The target was a bacterial ribonuclease P protein component.

Target sequence: MSVSKRIYTSSFLCFASKNKNPVSEYIISISTKVQKSAVKRNRIKRIIREALRQLLPTLPSPVDCRIFVKKDCSGKKTQDVLKELEVLKTV

Starting antibody Fv (heavy chain H, light chain L, each numbered sequentially): VH: EVQLVESGGGLVQPGGSLRLSCAASGFTFSDYLMHWVRQAPGKGLEWVASINTKVSSTSYADSVKGRFTISADTSKNTAYLQMNSLRAEDTAVYYCARGPKVVYDEDDPTYWGQGTLVTVSS VL: DIQMTQSPSSLSASVGDRVTITCRASQSIFAEFAWYQQKPGKAPKLLIYSATRLQSGVPSRFSGSRSGTDFTLTISSLQPEDFATYYCQQHFFYELTFGQGTKVEIK

Computed backbone of the complex, before any changes:
């Protein structure tokens, strides 16, 4: 029975577990309560996807993760989000 | 064993300030969220503030934003609640609580202190 | 904000009765949820954590269950020491939300 690791960051709540597939998979969830603008929500998703694209191949094994965006990070750069998500290396 | 001991409560006039302390032991302090929760006389439980010392992040209830500050000194295993511009409605027993691990792969129970009373009265 | 709607607000029961208290979250919180018991003048006591896990030292007559966003505390056979107020609590992110409480009184 796989148990998800729960990780609190400043902007995100992450649920992550090791998977058996050769590549990592992820889902990004953003509420309109965090950001009402669809354009800005899509920007947040793009920033997170790019950070994950750089981070996930560096992990010891592939992971499945679900990322809940809890603070508006539409003004952040990919490197800021990447640094925040580096905690995924502990999975 | 996990222990949480609150101190610093007392009587203060409206508009005054008070600093609460929560001395913690029995666990790795920086691994857990820490919370302040209060209970006014005869009322239910109300969350006040939380701190994640590993990533230096805080969160506050709307009722205390701008007036209260949660902080911690990890070298002393102590969380603090600085309460400014106190109002009569802030009168309550204030509890500190150890929340979930910041990186959580097994369920941990929460732990609460005994509480410290803050009375805001003219 | 995540709202926790707890019911009933009070109930009367006799020793030996089966008691059920419910709490509904306004959104999915998975199992980031706990039940507490509180007696007058005392700090809240953890009964159930992670929605279904019994805390050490809590009698087995207490149990918790989860169905989606609906959470239930059951006391299978009420004892004299169980007359108290019960609170549900979520901890999905940093902020906590408590139900308004259920006072369990002797009939």
């Amino acid at each position: 029975m796989s148990v998800s690791k729960r990780i609190y960051t400043s902007s995100f709540l992450c649920f992550a577990s090791k998977n058996k597939n050769p590549v990592s998979e992820y889902i990004i969830s953003i509420s309109t309560k965090v950001q009402k603008s669809a354009v800005k929500r899509n920007r947040i998703k793009r920033i997170i996807r790019e950070a994950l694209r750089q981070l996930l191949p560096t992990l010891p094994s592939p992971v499945d993760c679900r990322i809940f965006v809890k603070k508006d990070c539409s003004g952040k750069k990919t490197q800021d989000v990447l640094k925040e998500l580096e905690v995924l290396k502990t999975v | 064993e996990v222990q949480l001991v609150e101190s610093g409560g007392g009587l203060v006039q409206p508009g005054g300030s008070l600093r609460l302390s929560c001395a913690a032991s029995g666990f790795t302090f920086s691994d857990y969220l820490m919370h302040w929760v209060r209970q006014a006389p005869g009322k239910g439980l109300e969350w006040v503030a939380s701190i994640n010392t590993k990533v230096s992040s805080t969160s506050y209830a709307d009722s205390v934003k701008g007036r209260f500050t949660i902080s911690a000194d990890t070298s002393k295993n102590t969380a603090y609640l600085q309460m400014n511009s106190l109002r009569a409605e802030d009168t309550a027993v204030y509890y500190c609580a150890r929340g979930p691990k910041v990186v959580y792969d097994e369920d941990d129970p929460t732990y609460w202190g005994q509480g410290t009373l803050v009375t805001v009265s003219s | 904000d995540i709202q926790m709607t707890q019911s009933p607000s009070s109930l009367s029961a006799s020793v030996g009765d089966r008691v059920t208290i419910t709490c509904r979250a306004s959104q999915s919180i998975f199992a980031e949820f706990a039940w507490y018991q509180q007696k007058p003048g005392k700090a809240p006591k953890l009964l159930i954590y992670s929605a279904t896990r019994l805390q050490s030292g809590v009698p087995s007559r207490f149990s918790g269950s989860r169905s989606g966003t609906d959470f239930t505390l059951t006391i299978s056979s009420l004892q004299p020491e169980d007359f108290a107020t019960y609170y549900c609590q979520q901890h999905f992110f940093y902020e906590l939300t408590f139900g308004q409480g259920t006072k369990v009184e002797i009939k």

All structures and binding outcomes below were computational predictions, and none was measured experimentally.

## Candidate 1

Where H:P100I was made, predicted affinity was essentially preserved. Both proline and isoleucine at this CDR-H3 position packed against target Y8 (target residues carry no prefix), suggesting that either modest nonpolar side chain suited the ring. The starting design was retained.

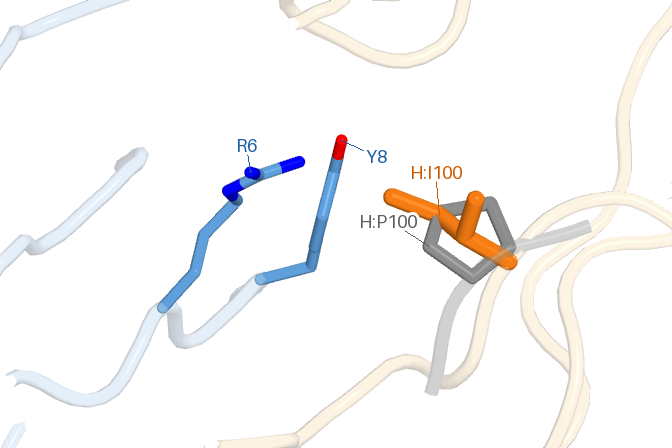
H:P100I near target R6 and Y8, with the old side chain in gray, the new one in orange and target residues in blue. The close-ups each come from a single predicted structure, whose polar contacts are dashed; only those that persist from model to model count as bonds in the text.

## Candidate 2

In this model, L:F30Y appeared to leave the antibody better at binding. The CDR-L1 phenylalanine had packed against F15 and F68. Tyrosine kept that aromatic packing and added a hydrogen bond to R66, the likely source of the gain. This became the best design so far.

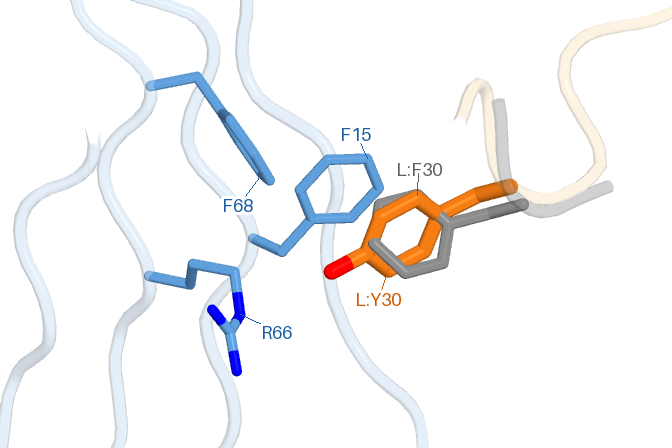
L:F30Y with target F15, R66 and F68.

## Candidate 3

H:Y104T was expected to improve binding. Threonine gave up the tyrosine's packing on R6 but kept the main-chain hydrogen bond to it, while L:F93 gained contact with K71. The ring thus seemed dispensable, and a smaller, β-branched residue may have suited this backbone pairing. The substitution was carried forward alongside L:F30Y.

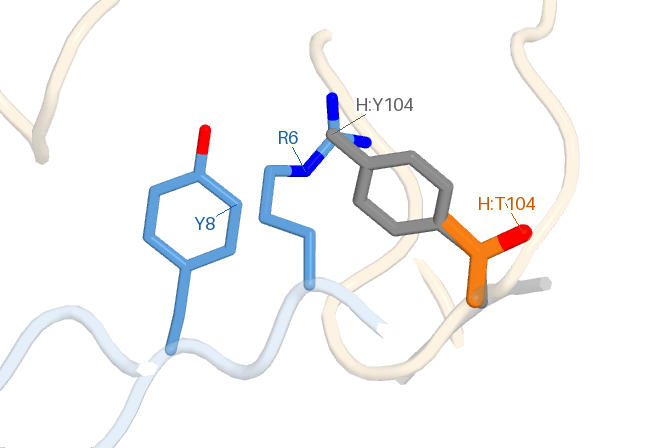
H:Y104T with target R6 and Y8.

## Candidate 4

H:L33K greatly weakened predicted binding and was discarded. The CDR-H1 leucine had rested against Y8, whereas the lysine variant could not be placed reliably on the target. Burying a charge at this nonpolar contact was probably costly.

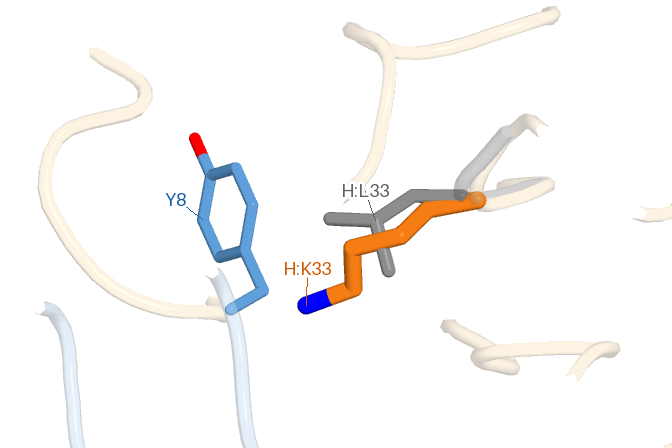
H:L33K overlaid on the earlier design's pose, with target Y8.

## Candidate 5

Where L:Y94F was made, predicted affinity fell sharply. Phenylalanine at this CDR-L3 position still packed on Y8 but lacked the tyrosine's hydrogen bond to the T9 backbone, and L:F93 lost contact with K71. A bulky ring may have been poorly tolerated here without that polar anchor. Tyrosine was kept.

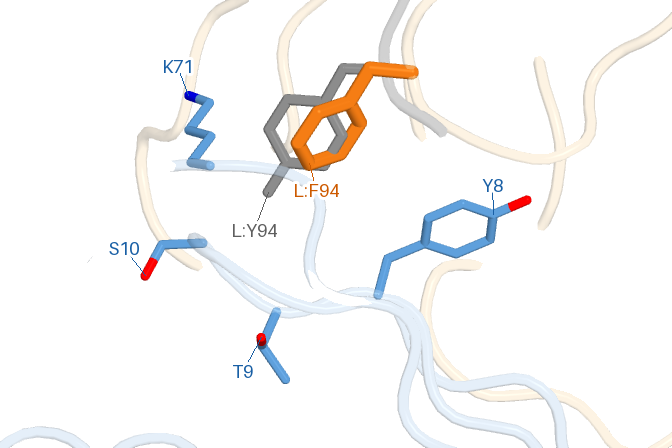
L:Y94F with target Y8, T9, S10 and K71.

## Candidate 6

In this model, H:V55P appeared to leave the antibody far worse at binding. The CDR-H2 valine had contacted S10, and with proline no dependable complex emerged. Proline restricts the backbone and lacks an amide hydrogen, so it may have distorted the loop. It was not adopted.

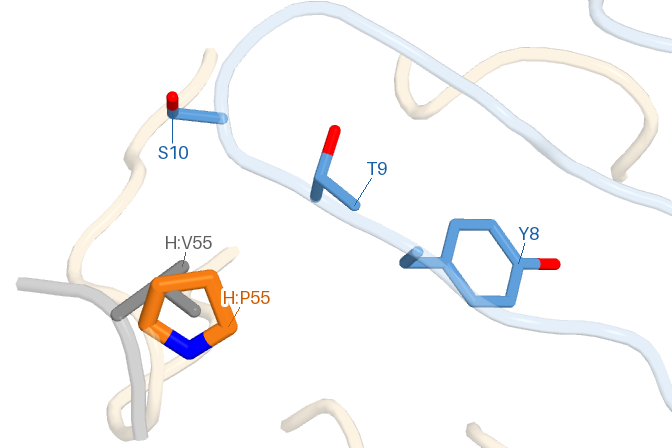
H:V55P with target Y8, T9 and S10.

## Candidate 7

L:Y94W was expected to weaken binding substantially and was set aside. Tryptophan packed against Y8 and K70 but lost the hydrogen bond to T9. Neighboring L:F93 gained F68 while losing Y8, F12 and K71, suggesting that the larger ring disturbed how CDR-L3 sat on the target.

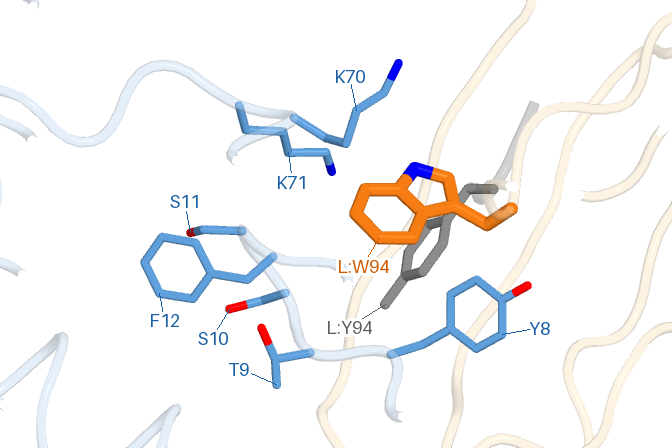
L:Y94W with target Y8, T9, S10, S11, F12, K70 and K71.

## Candidate 8

H:D107F severely weakened modelled binding. The CDR-H3 aspartate had formed a salt bridge with R6, which phenylalanine could not supply, and the variant's position on the target was uncertain. Lost charge pairing, added bulk or both could have been responsible. Aspartate was retained.

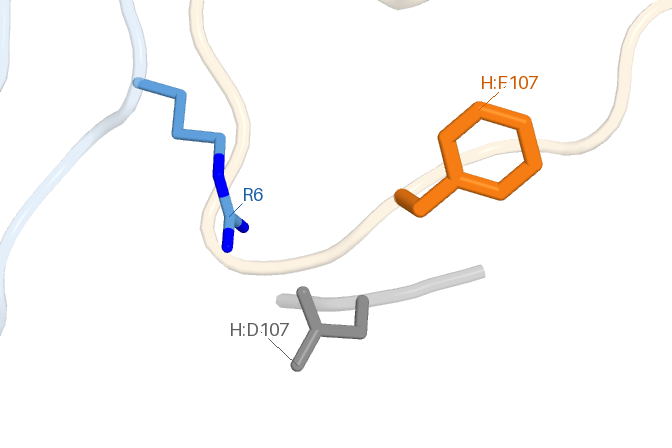
H:D107F with target R6.

## Candidate 9

Where L:E32R was made, computed affinity dropped steeply. The CDR-L1 glutamate had packed against R6 and formed a salt bridge with it. Arginine kept the packing but put like charges close together, probably turning attraction into repulsion. A new contact between H:V55 and T9 did not compensate, and the candidate was dropped.

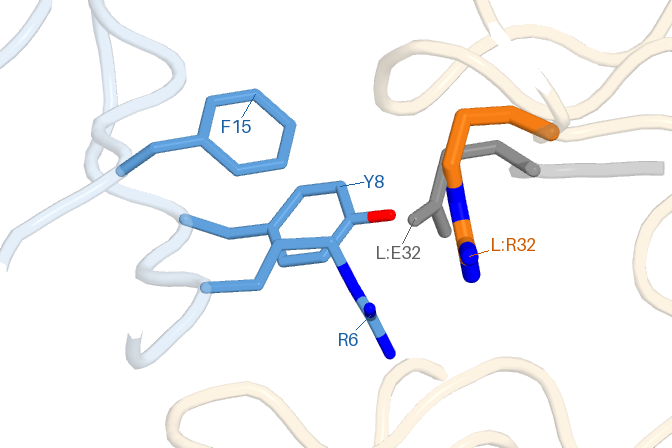
L:E32R with target R6, Y8 and F15.

## Candidate 10

In this model, L:F92K appeared to make the antibody a much poorer binder. The CDR-L3 phenylalanine had lain against L13 and F68, whereas the lysine variant gave no trustworthy binding arrangement. A flexible, charged side chain was presumably ill suited to this hydrophobic patch. Phenylalanine was kept.

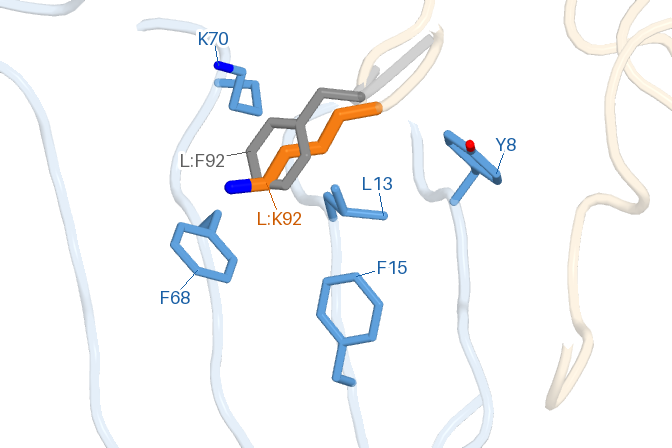
L:F92K overlaid on the earlier design's pose, with target Y8, L13, F15, F68 and K70.

## Candidate 11

L:Y30W was expected to weaken binding. Tryptophan packed against R66 and F68 but lost the tyrosine's contact with F15 and its hydrogen bond to R66. The site seemed to reward a suitably placed hydroxyl more than additional ring area, and tyrosine remained.

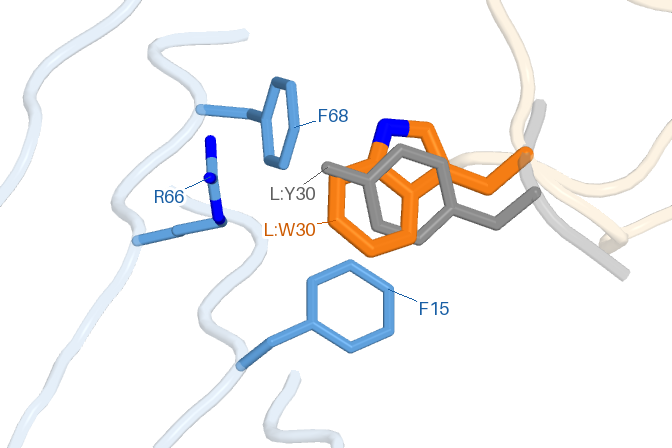
L:Y30W with target F15, R66 and F68.

## Candidate 12

H:V102Y weakened predicted binding and was not kept. The main-chain hydrogen bond between this CDR-H3 position and Y8 persisted, and the ring added no contact, while L:F93 lost K71. These changes did not clearly explain the decline.

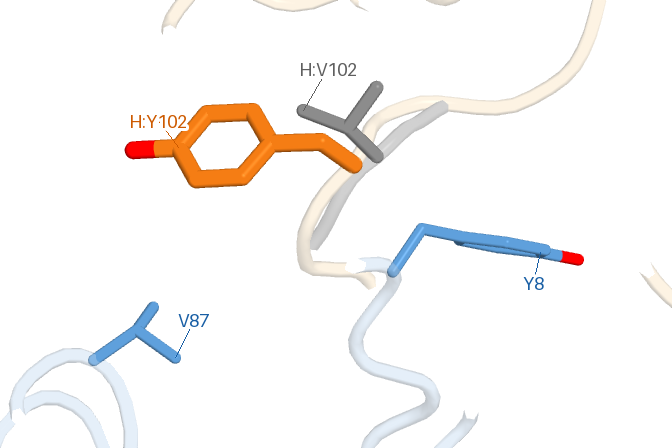
H:V102Y with target Y8 and V87.

## Candidate 13

Where L:Y94G was made, predicted affinity climbed. Glycine only grazed Y8 and lost the hydrogen bond to T9, but the neighboring contacts reorganized. L:F92 gained a backbone hydrogen bond to Y8, and L:F93 exchanged Y8 and F12 for F68 and V69. A backbone hydrogen bond between H:T58 and K71 was also lost.

Removing the side chain may have given CDR-L3 the room and flexibility to settle differently, which phenylalanine and tryptophan would not have offered. The hydrogen bond to T9 was therefore apparently dispensable once the ring was gone. This candidate, retaining L:F30Y and H:Y104T, became the best design so far.

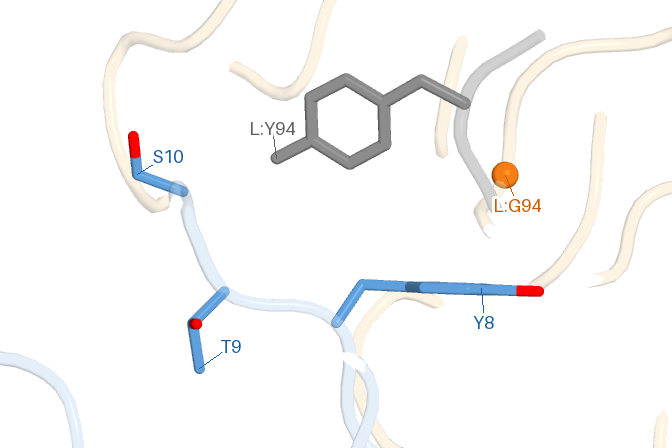
L:Y94G with target Y8, T9 and S10.

## Candidate 14

In this model, H:P100F appeared to leave the antibody far worse at binding. Phenylalanine lost the proline's packing on Y8 and only brushed R6. The backbone hydrogen bonds from H:K101 to R6 and from L:F92 to Y8 also disappeared. Since isoleucine had been tolerated earlier, the ring was probably too large for the space. Proline was retained.

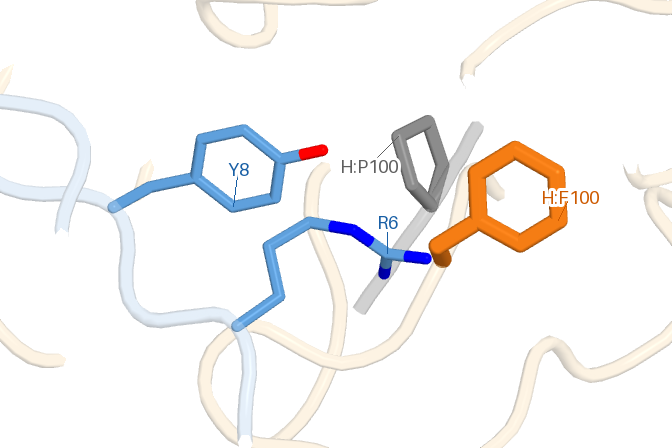
H:P100F with target R6 and Y8.

## Candidate 15

H:V102A was expected to weaken binding and was discarded. Alanine maintained the main-chain hydrogen bond with Y8, but adjacent H:K101 lost its backbone hydrogen bond to R6. With both larger and smaller replacements faring worse, valine's β-branched shape may have helped hold this segment in position.

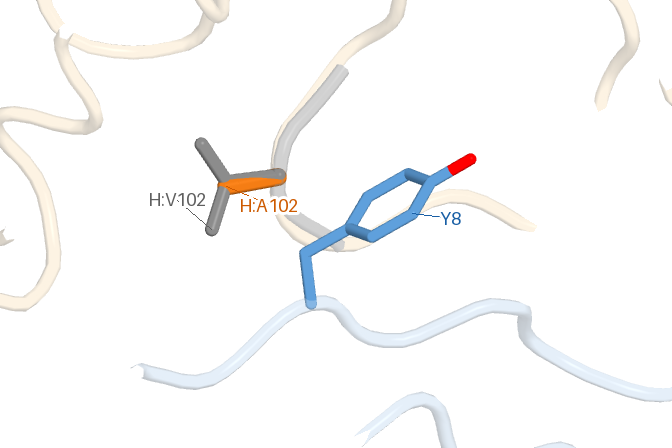
H:V102A with target Y8.

## Candidate 16

L:F93Y left predicted binding roughly unchanged. Tyrosine at this CDR-L3 position still packed on L13 and K70 and added a backbone hydrogen bond to K70, but lost F68 and V69. Elsewhere, H:V55 gained S10 and L:F92 gained F15, while H:D105 lost V3 and L:E95 lost its salt bridge with K70. Gains and losses seemingly offset each other, and phenylalanine was kept.

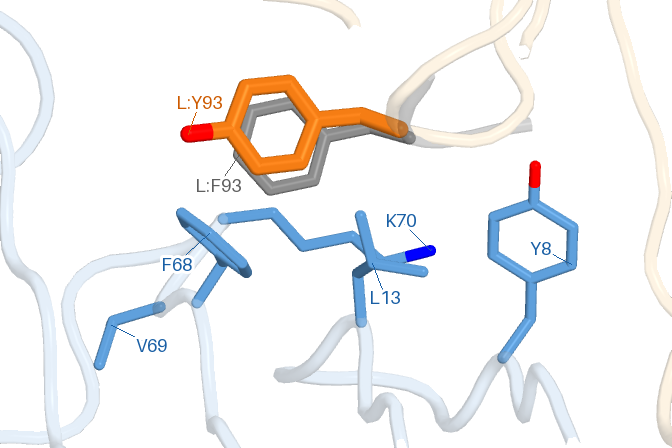
L:F93Y with target Y8, L13, F68, V69 and K70.

## Final design and target preferences

The best design overall was candidate 13, carrying L:F30Y+H:Y104T+L:Y94G. It was predicted to bind far better than the starting antibody, with a confidently modelled interface.

Final sequence: VH: EVQLVESGGGLVQPGGSLRLSCAASGFTFSDYLMHWVRQAPGKGLEWVASINTKVSSTSYADSVKGRFTISADTSKNTAYLQMNSLRAEDTAVYYCARGPKVVTDEDDPTYWGQGTLVTVSS VL: DIQMTQSPSSLSASVGDRVTITCRASQSIYAEFAWYQQKPGKAPKLLIYSATRLQSGVPSRFSGSRSGTDFTLTISSLQPEDFATYYCQQHFFGELTFGQGTKVEIK

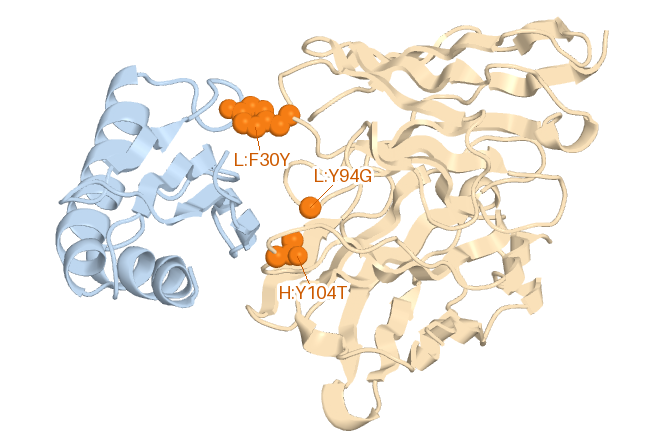
The final complex, with the target in pale blue, the antibody in pale orange and side chains that differed from the start as orange spheres.

The predictions favored an interface centered on the target strand from R6 to Y8. H:V102 and H:T104 paired with its main chain, supported by backbone hydrogen bonds involving H:K101, L:H91 and L:F92. Valine and threonine, both β-branched, were the preferred residues at the two pairing positions. Y8 was best accompanied by modest nonpolar side chains, leucine at H:33 and proline or isoleucine at H:100, while R6 favored the acidic partners H:D107 and L:E32.

The hydrophobic surface around L13 and F68 favored aromatic residues: phenylalanine at L:92, phenylalanine or tyrosine at L:93, and tyrosine at L:30, where it could also hydrogen-bond to R66. Glycine did best among the residues tried at L:94.

The predictions argued against lysine at the nonpolar contacts of H:33 and L:92, against removing or reversing the negative charges beside R6, and against proline at H:55. They also disfavored added bulk at H:100, H:102 and L:30, trimming H:102 to alanine, and phenylalanine or tryptophan at L:94.